User: How does this starting nanobody sit on its target, a TonB C-terminal domain-containing protein from Burkholderiales?

Target: MAPEPARNWDEYKLRAARKIARDAAGAGETFAGALPEPLQSIPVLQVQLNRDGSVRHIAVLRTPKFVPGTVEMAKKAIRRAAPFEAVGALPPPWQFNETFLYNEDLKFQLRSLAEVN

Nanobody: QVQLVESGGGSVQAGGSLRLSCAASGSTSNLKMGAWFRQAPGKGREGVAVIVRNETGYDAVKGRFTISQDNAKNTLYLQMNSLKPEDTAMYYCAASPYVADPDLTNLALIMDYWGQGTQVTVSS

Backbone model:
Amino acid sequence: MAPEPARNWDEYKLRAARKIARDAAGAGETFAGALPEPLQSIPVLQVQLNRDGSVRHIAVLRTPKFVPGTVEMAKKAIRRAAPFEAVGALPPPWQFNETFLYNEDLKFQLRSLAEVN
Amino acid sequence: QVQLVESGGGSVQAGGSLRLSCAASGSTSNLKMGAWFRQAPGKGREGVAVIVRNETGYDAVKGRFTISQDNAKNTLYLQMNSLKPEDTAMYYCAASPYVADPDLTNLALIMDYWGQGTQVTVSS
Repeated sequence: MAPEPARNWDEYKLRAARKIARDAAGAGETFAGALPEPLQSIPVLQVQLNRDGSVRHIAVLRTPKFVPGTVEMAKKAIRRAAPFEAVGALPPPWQFNETFLYNEDLKFQLRSLAEVN
Repeated sequence: QVQLVESGGGSVQAGGSLRLSCAASGSTSNLKMGAWFRQAPGKGREGVAVIVRNETGYDAVKGRFTISQDNAKNTLYLQMNSLKPEDTAMYYCAASPYVADPDLTNLALIMDYWGQGTQVTVSS
């Protein structure tokens, strides 16, 4: 439970990403460590929210050419983690984007959390 | 932080050549993929070429453009030959700390770092 409401979309997105990753790790859907070369599939999704933090819609911004089924896998991971925190006073539109970095075992890291530096 | 700065743009007659450069600075050791994009007036941005660090590059312009890299100088190049008026566009370099198989589908969405762009104008 966060002690304070998110102050901006960057903070909200990071907290949401942590929730998605935590719940997905419990389901065995994530991997740890360095990103492989190459990644297998990279869908990009936009999570559109209601005021209470429930998911209104998940728009697909990028359907990858390789293993496009990861789009539906990523949607399921987002819905498993829903609902997110209420959006509070954050400015509309109430949404955030997330990039899923899938390896060859079709497990993922989220770009928001990946150690890429 | 990574910063990308393009240079080498300008005006050239059809049939001519230009070489674009993209100098990277900052925390560049983790960059794994580089790419060039272009955007002509009234058109969407499109991928032109992509290269994975230390590998041969891939281009979408039918063998007229060649992407290359000089890792000692942290510089990405685009050699553009046999230029045509339809190549007139703003050209951008981009880079990413992760790599996928060559997949130009909306590649821009997975690029972390972008240059400011350099204009290429090809006259008939």

Reply: All structures and outcomes here are computed, not measured. Numbering runs sequentially along each chain.

The binder's CDR3 loop makes most of the contact. Its Tyr98 nestles among the target's Leu35, Leu39, Ile42 and Leu101, while its Leu109 and Ile110 reach the target's Leu61 and Arg62. Binder Lys32 and Asp112 form salt bridges with target Glu37 and Arg111, respectively.

User: Swapping Thr105→His and Leu109→Ile in the binder would impair recognition. True?

Reply: True, predicted recognition suffers greatly. In the parent sequence, Thr105 grazes target Arg62 and Leu109 rests against target Leu61. The variant has no reliable pose, so neither swap can be singled out.

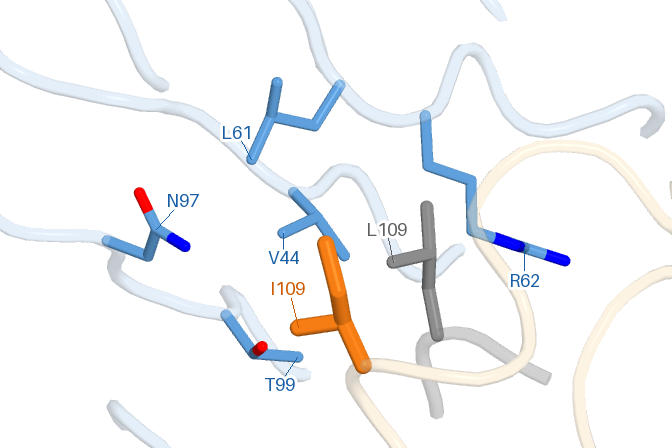
Leu109→Ile near target Val44, Leu61 and Arg62, with the old side chain gray, the new one orange and the target blue. Throughout, dashed lines are the polar contacts of just the one model drawn; the text goes by what most predictions agree on, which may be fewer bonds.

User: Do Asp103→Tyr and Asn106→Leu tighten or loosen the modelled complex?

Reply: They loosen it greatly. Asp103 lies against target Lys65, and Asn106 brushes target Leu61 and Arg62. Larger, greasier residues may suit this basic patch poorly, though the model finds no dependable pose to check.

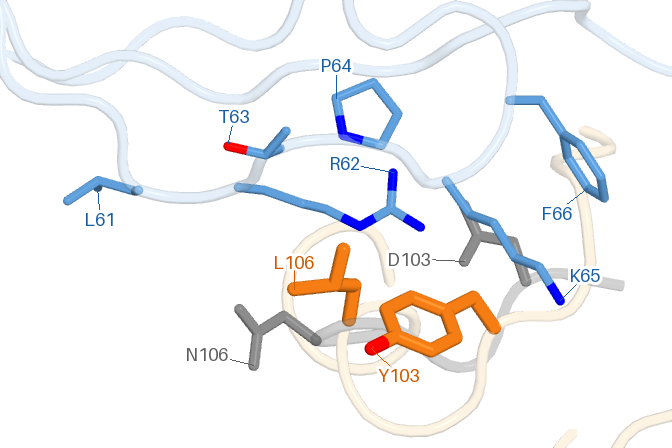
Asp103→Tyr and Asn106→Leu, laid onto the parent's pose, near target Arg62 and Lys65.

User: Is Asn30→Asp with Val99→Ile better, worse or the same for binding?

Reply: Worse, by prediction. Asn30 in CDR1 hydrogen-bonds to the backbone of target Val116, while Val99 touches target Pro38 and pairs backbones with Leu39. The variant's placement is uncertain, leaving the cause open.

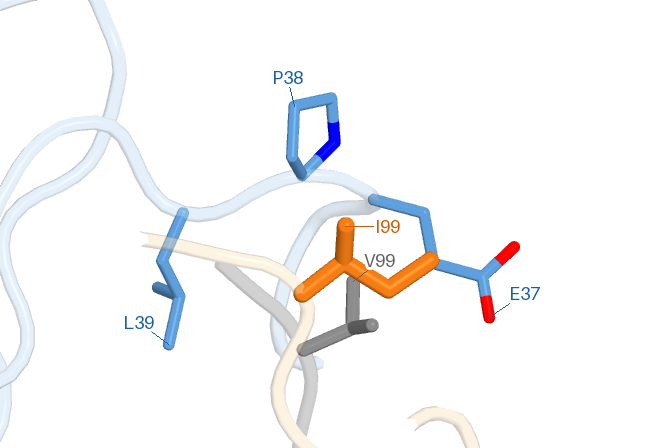
Val99→Ile beside target Glu37, Pro38 and Leu39.

User: Tyr98→Phe with Ile110→Leu would impair recognition. True?

Reply: Not true; predicted recognition improves, and this becomes the parent sequence. Phe98 keeps the target's Leu39, Ile42 and Leu101, trading Leu35 for Arg111. Leu110 meets target Ile42 and Arg62, as isoleucine did. Shedding a hydroxyl may suit these largely nonpolar surroundings, but either swap could be responsible.

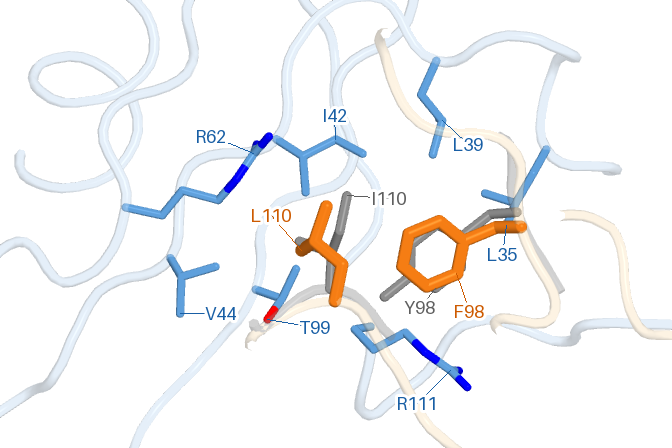
Tyr98→Phe and Ile110→Leu among target Leu39, Ile42, Arg62 and Arg111.

User: In the model, do Val99→Tyr, Ala100→Gly and Asn106→Gly tighten or loosen the complex?

Reply: They tighten it, and all are carried forward. Tyr99 retains valine's contacts with target Glu37, Pro38 and Leu39. Gly100 only skims target Ile42, and Gly106 gives up a hydrogen bond to target Leu61's backbone.

Binder Asp101 gains hydrogen bonds with target Ile42 and Arg62, while Phe98 leaves Ile42 and Asp103 loses a salt bridge to Arg62. The flexible glycines may let the loop resettle.

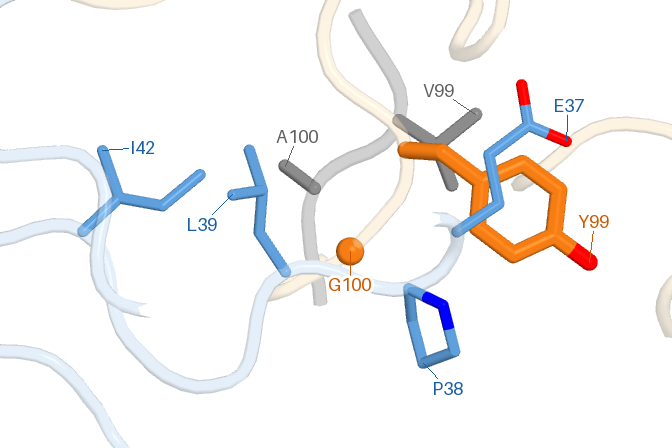
Val99→Tyr and Ala100→Gly beside target Glu37, Pro38, Leu39 and Ile42.

User: Is Asn30→Arg better, worse or the same against this parent sequence?

Reply: Better in the prediction, so it stays. Both side chains lean on the target's terminal Asn117, so the contacts don't explain the gain.

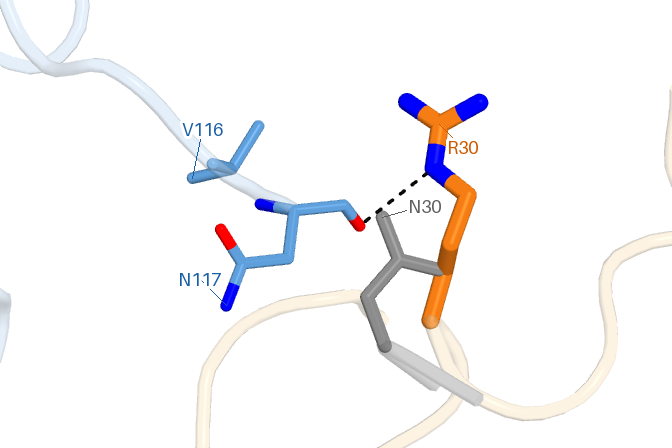
Asn30→Arg near target Val116 and Asn117.

User: Asp101→Val with Asp112→Asn would impair recognition. True?

Reply: Not true; computed recognition improves, giving a new parent sequence. Asp101 bonded to target Ile42 and Arg62. Val101 instead sits against target Pro38 and Phe66, natural partners for a nonpolar side chain, and pairs backbones with Leu39. Binder Asp103 now takes up the Arg62 salt bridge and bonds to target Lys65's backbone.

Asn112 holds target Arg111 by a hydrogen bond in place of a salt bridge. Binder Phe98 regains target Ile42 but leaves Leu35, and binder Arg30 leaves Asn117.

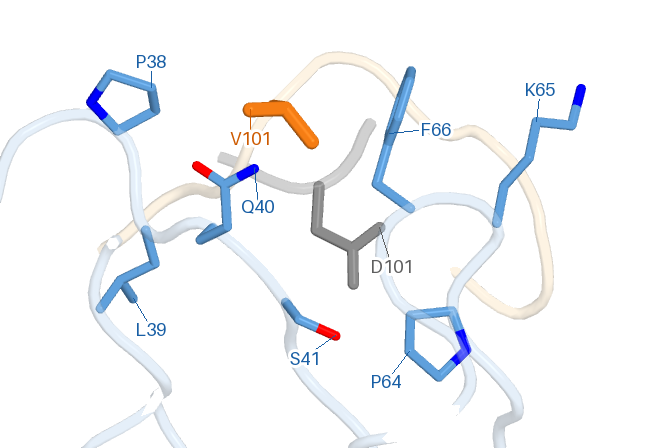
Asp101→Val near target Pro38, Leu39 and Phe66.

User: Do Val101→Asp and Thr105→Asp tighten or loosen the modelled complex?

Reply: They loosen it sharply. Asp101 forms a salt bridge with target Arg62 but abandons Pro38, Leu39 and Phe66. Asp105 loses threonine's backbone hydrogen bond to Arg62, and binder Asp103 loses its bonds to Arg62 and Lys65. The new charge pair apparently cannot compensate.

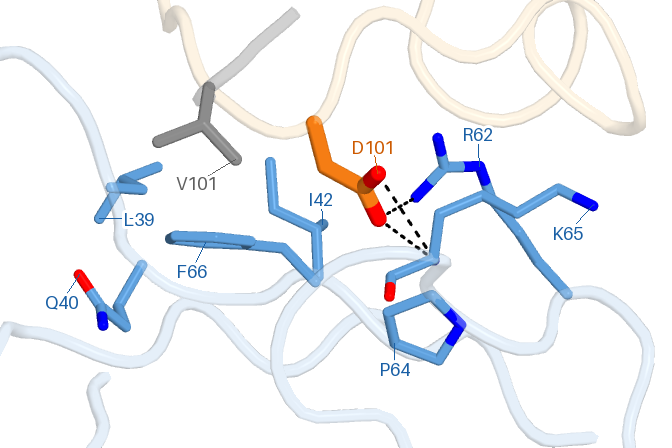
Val101→Asp near target Arg62, Pro64 and Phe66.

User: Is Asn54→Ser with Pro102→Asp better, worse or the same?

Reply: About the same in predicted binding, so the parent sequence stands. Position 54 in CDR2 has no lasting contact either way. Unlike proline, Asp102 reaches target Lys65 and Phe66, and binder Thr105 gains a hydrogen bond to Lys65. Burying a charge or losing proline's rigidity may offset those additions.

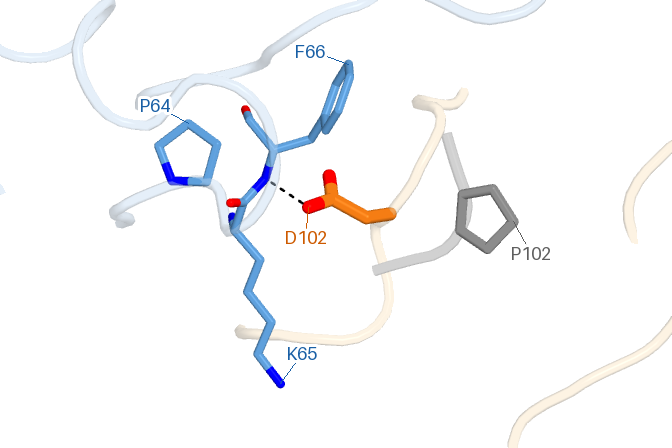
Pro102→Asp beside target Pro64, Lys65 and Phe66.

User: Val101→Asp alone would impair recognition. True?

Reply: True, and the predicted loss is large. Valine's contacts with target Pro38, Leu39 and Phe66 give way to a backbone hydrogen bond with Arg62. Binder Asp103 again loses its bonds, and Phe98 slips off target Ile42. This isolates valine's value in this parent sequence, where it seems to position its neighbors too.

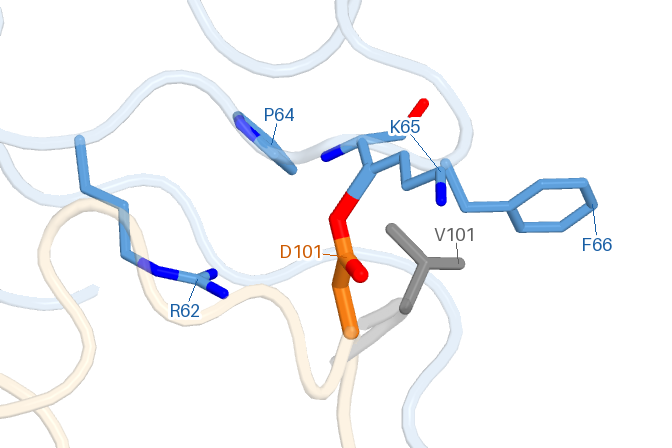
Val101→Asp, with the old binder laid onto the new pose, near target Arg62 and Phe66.

User: Do Lys32→Arg, Val52→Ser and Asn54→Ser tighten or loosen the complex?

Reply: Neither; the modelled complex is about as tight, and the swaps aren't kept. Lys32's salt bridge to target Glu37 fades to a glancing touch with arginine. Ser54 brushes Glu37 too, and position 52 still has no stable contact. That bridge may therefore be dispensable.

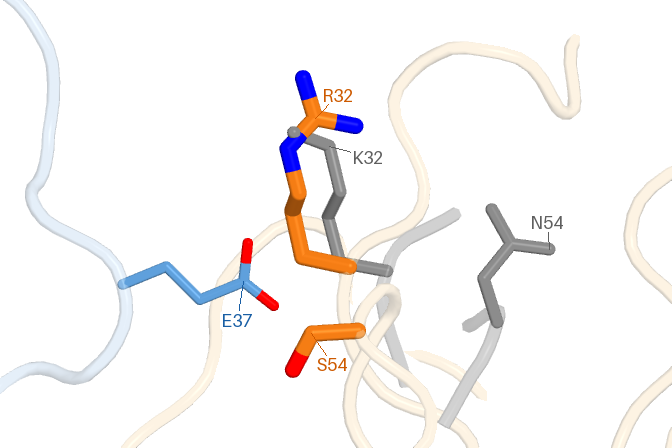
Lys32→Arg and Asn54→Ser near target Glu37.

User: Are Asn54→Ser, Val101→Asp and Thr105→Asp together better, worse or the same?

Reply: Far worse for predicted binding. Ser54 stays clear of the target. Asp101 bonds with target Arg62, Lys65 and Phe66 but gives up Pro38 and Leu39, while Asp105 only grazes Arg62. Binder Asp103 loses its bonds, and Phe98 trades target Ile42 for Leu35. Losing valine could account for the drop by itself.

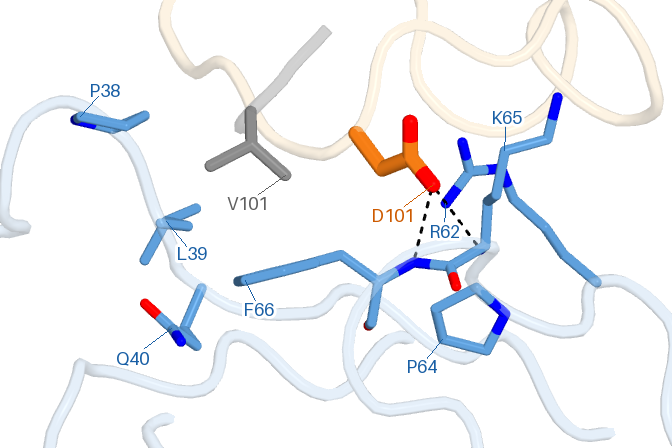
Val101→Asp among target Pro38, Arg62, Lys65 and Phe66.

User: Asn54→Ser with Val101→Asp, leaving Thr105 intact, would impair recognition. True?

Reply: True, severely so in the model. Ser54 again makes no lasting contact, and Asp101 engages target Ile42 and Arg62. Wherever this aspartate settles, the backbone pairing of position 101 with target Leu39 disappears, along with binder Asp103's salt bridge. Those shared losses probably matter most.

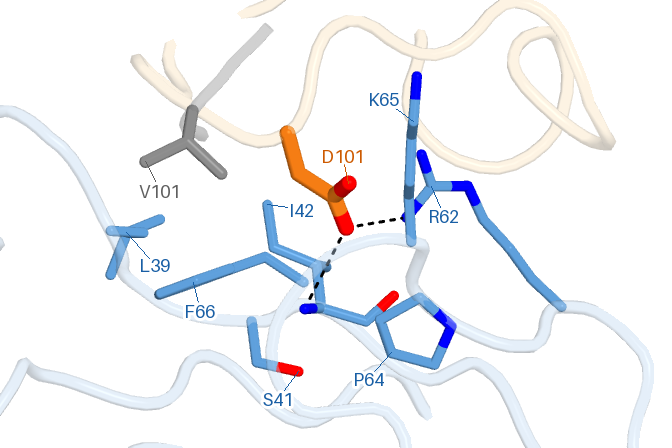
Val101→Asp near target Leu39, Ile42 and Arg62.

User: In the model, do Leu107→Phe and Asn112→Tyr tighten or loosen the complex?

Reply: They loosen it. Phe107 loses leucine's faint touch on target Arg62. Tyr112 still hydrogen-bonds to target Arg111 and also lies against it, but binder Leu110's backbone bond to that arginine disappears. Either ring might nudge the loop out of place.

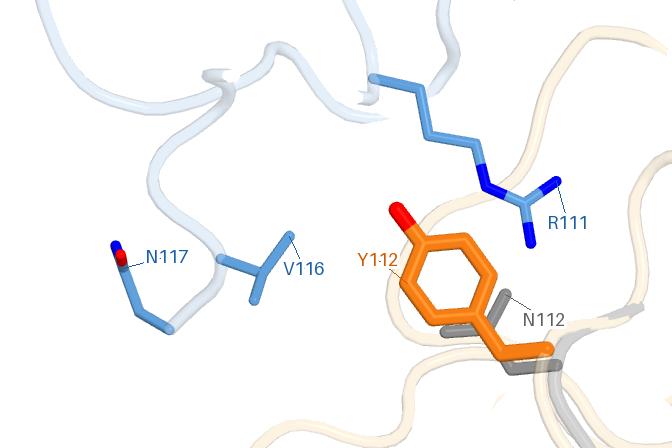
Asn112→Tyr near target Arg111, Val116 and Asn117.

User: Are Val101→Tyr, Leu110→Glu and Asn112→Lys better, worse or the same?

Reply: Much worse by prediction, with no trustworthy pose. Tyrosine may crowd valine's place by target Pro38 and Phe66, glutamate puts charge where leucine meets target Ile42, and lysine could repel asparagine's partner, target Arg111. Their effects can't be separated.

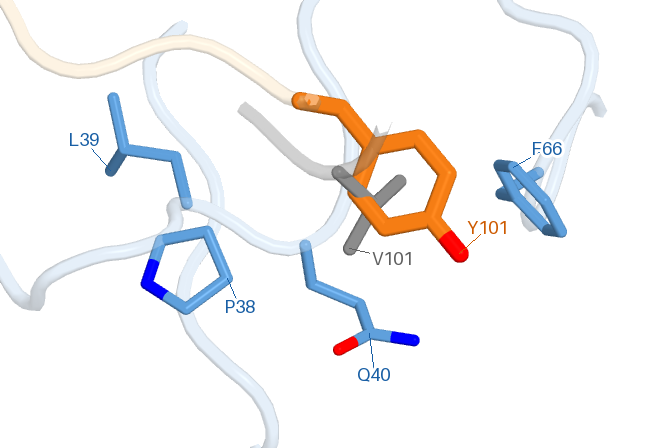
Val101→Tyr, laid onto the parent's pose, near target Pro38, Leu39 and Phe66.

User: Gly106→Asp with Asn112→Phe would impair recognition. True?

Reply: True; predicted recognition falls steeply, and no convincing pose emerges. Gly106, which skims target Arg62, may give the loop useful freedom, and phenylalanine's ring cannot reproduce Asn112's hydrogen bond to target Arg111. Either could matter.

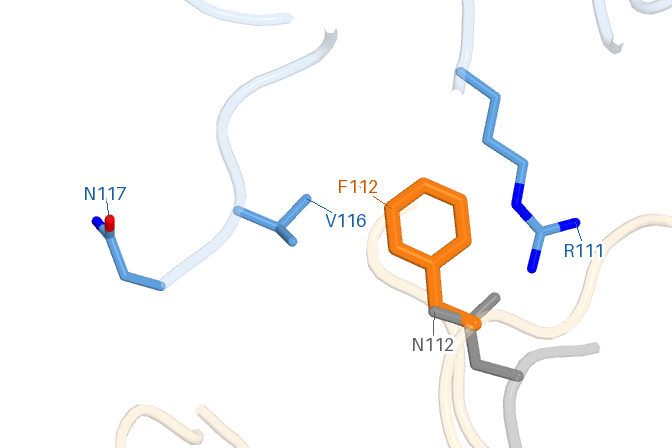
Asn112→Phe near target Arg111, Val116 and Asn117.

User: Does Leu109→Ile alone tighten or loosen the modelled complex?

Reply: It loosens it. Ile109 keeps target Val44 and Leu61 and adds Arg62, but the backbone hydrogen bonds from binder positions 109 and 111 to target Arg111 vanish. Isoleucine branches closer to the backbone, which may distort this stretch.

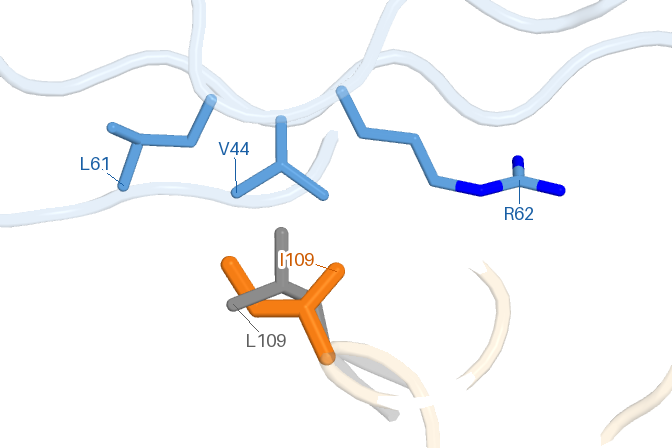
Leu109→Ile against target Val44, Leu61 and Arg62.

User: Which design comes out best overall?

Reply: The one carrying Asn30→Arg, Tyr98→Phe, Val99→Tyr, Ala100→Gly, Asp101→Val, Asn106→Gly, Ile110→Leu and Asp112→Asn. It is predicted to bind far better than the start, with a confidently modelled interface.

Its sequence: QVQLVESGGGSVQAGGSLRLSCAASGSTSRLKMGAWFRQAPGKGREGVAVIVRNETGYDAVKGRFTISQDNAKNTLYLQMNSLKPEDTAMYYCAASPFYGVPDLTGLALLMNYWGQGTQVTVSS

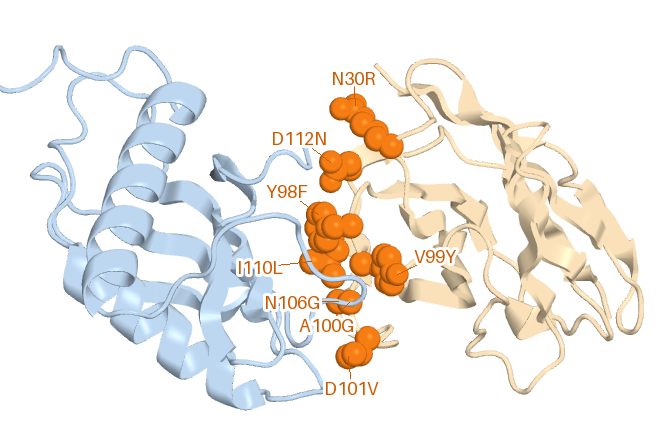
The final complex, with the target pale blue, the binder pale orange and side chains that differ from the start as orange spheres.

User: What does this target want from a binder?

Reply: The predictions favor a CDR3 that combines nonpolar contact with backbone hydrogen bonds. Binder Phe98 covers target Leu39, Ile42 and Leu101, while Tyr99 and a compact, nonpolar Val101 meet target Pro38 and pair backbones with Leu39. Binder leucines 109 and 110 cover target Val44, Leu61 and Ile42.

An acidic residue at binder position 103 serves target Arg62 and Lys65. Target Arg111 is held by the backbone of binder residues 109 to 111 and a small polar side chain at 112. Arginine at binder position 30 helps for unclear reasons, and the glycines at 100 and 106 are supported only as part of a group.

In this loop, the predictions argue against aspartate at 101, isoleucine at 109 and, less certainly, aromatic or positive residues at 112. They give no reason to favor an added contact that costs the loop its backbone bonds.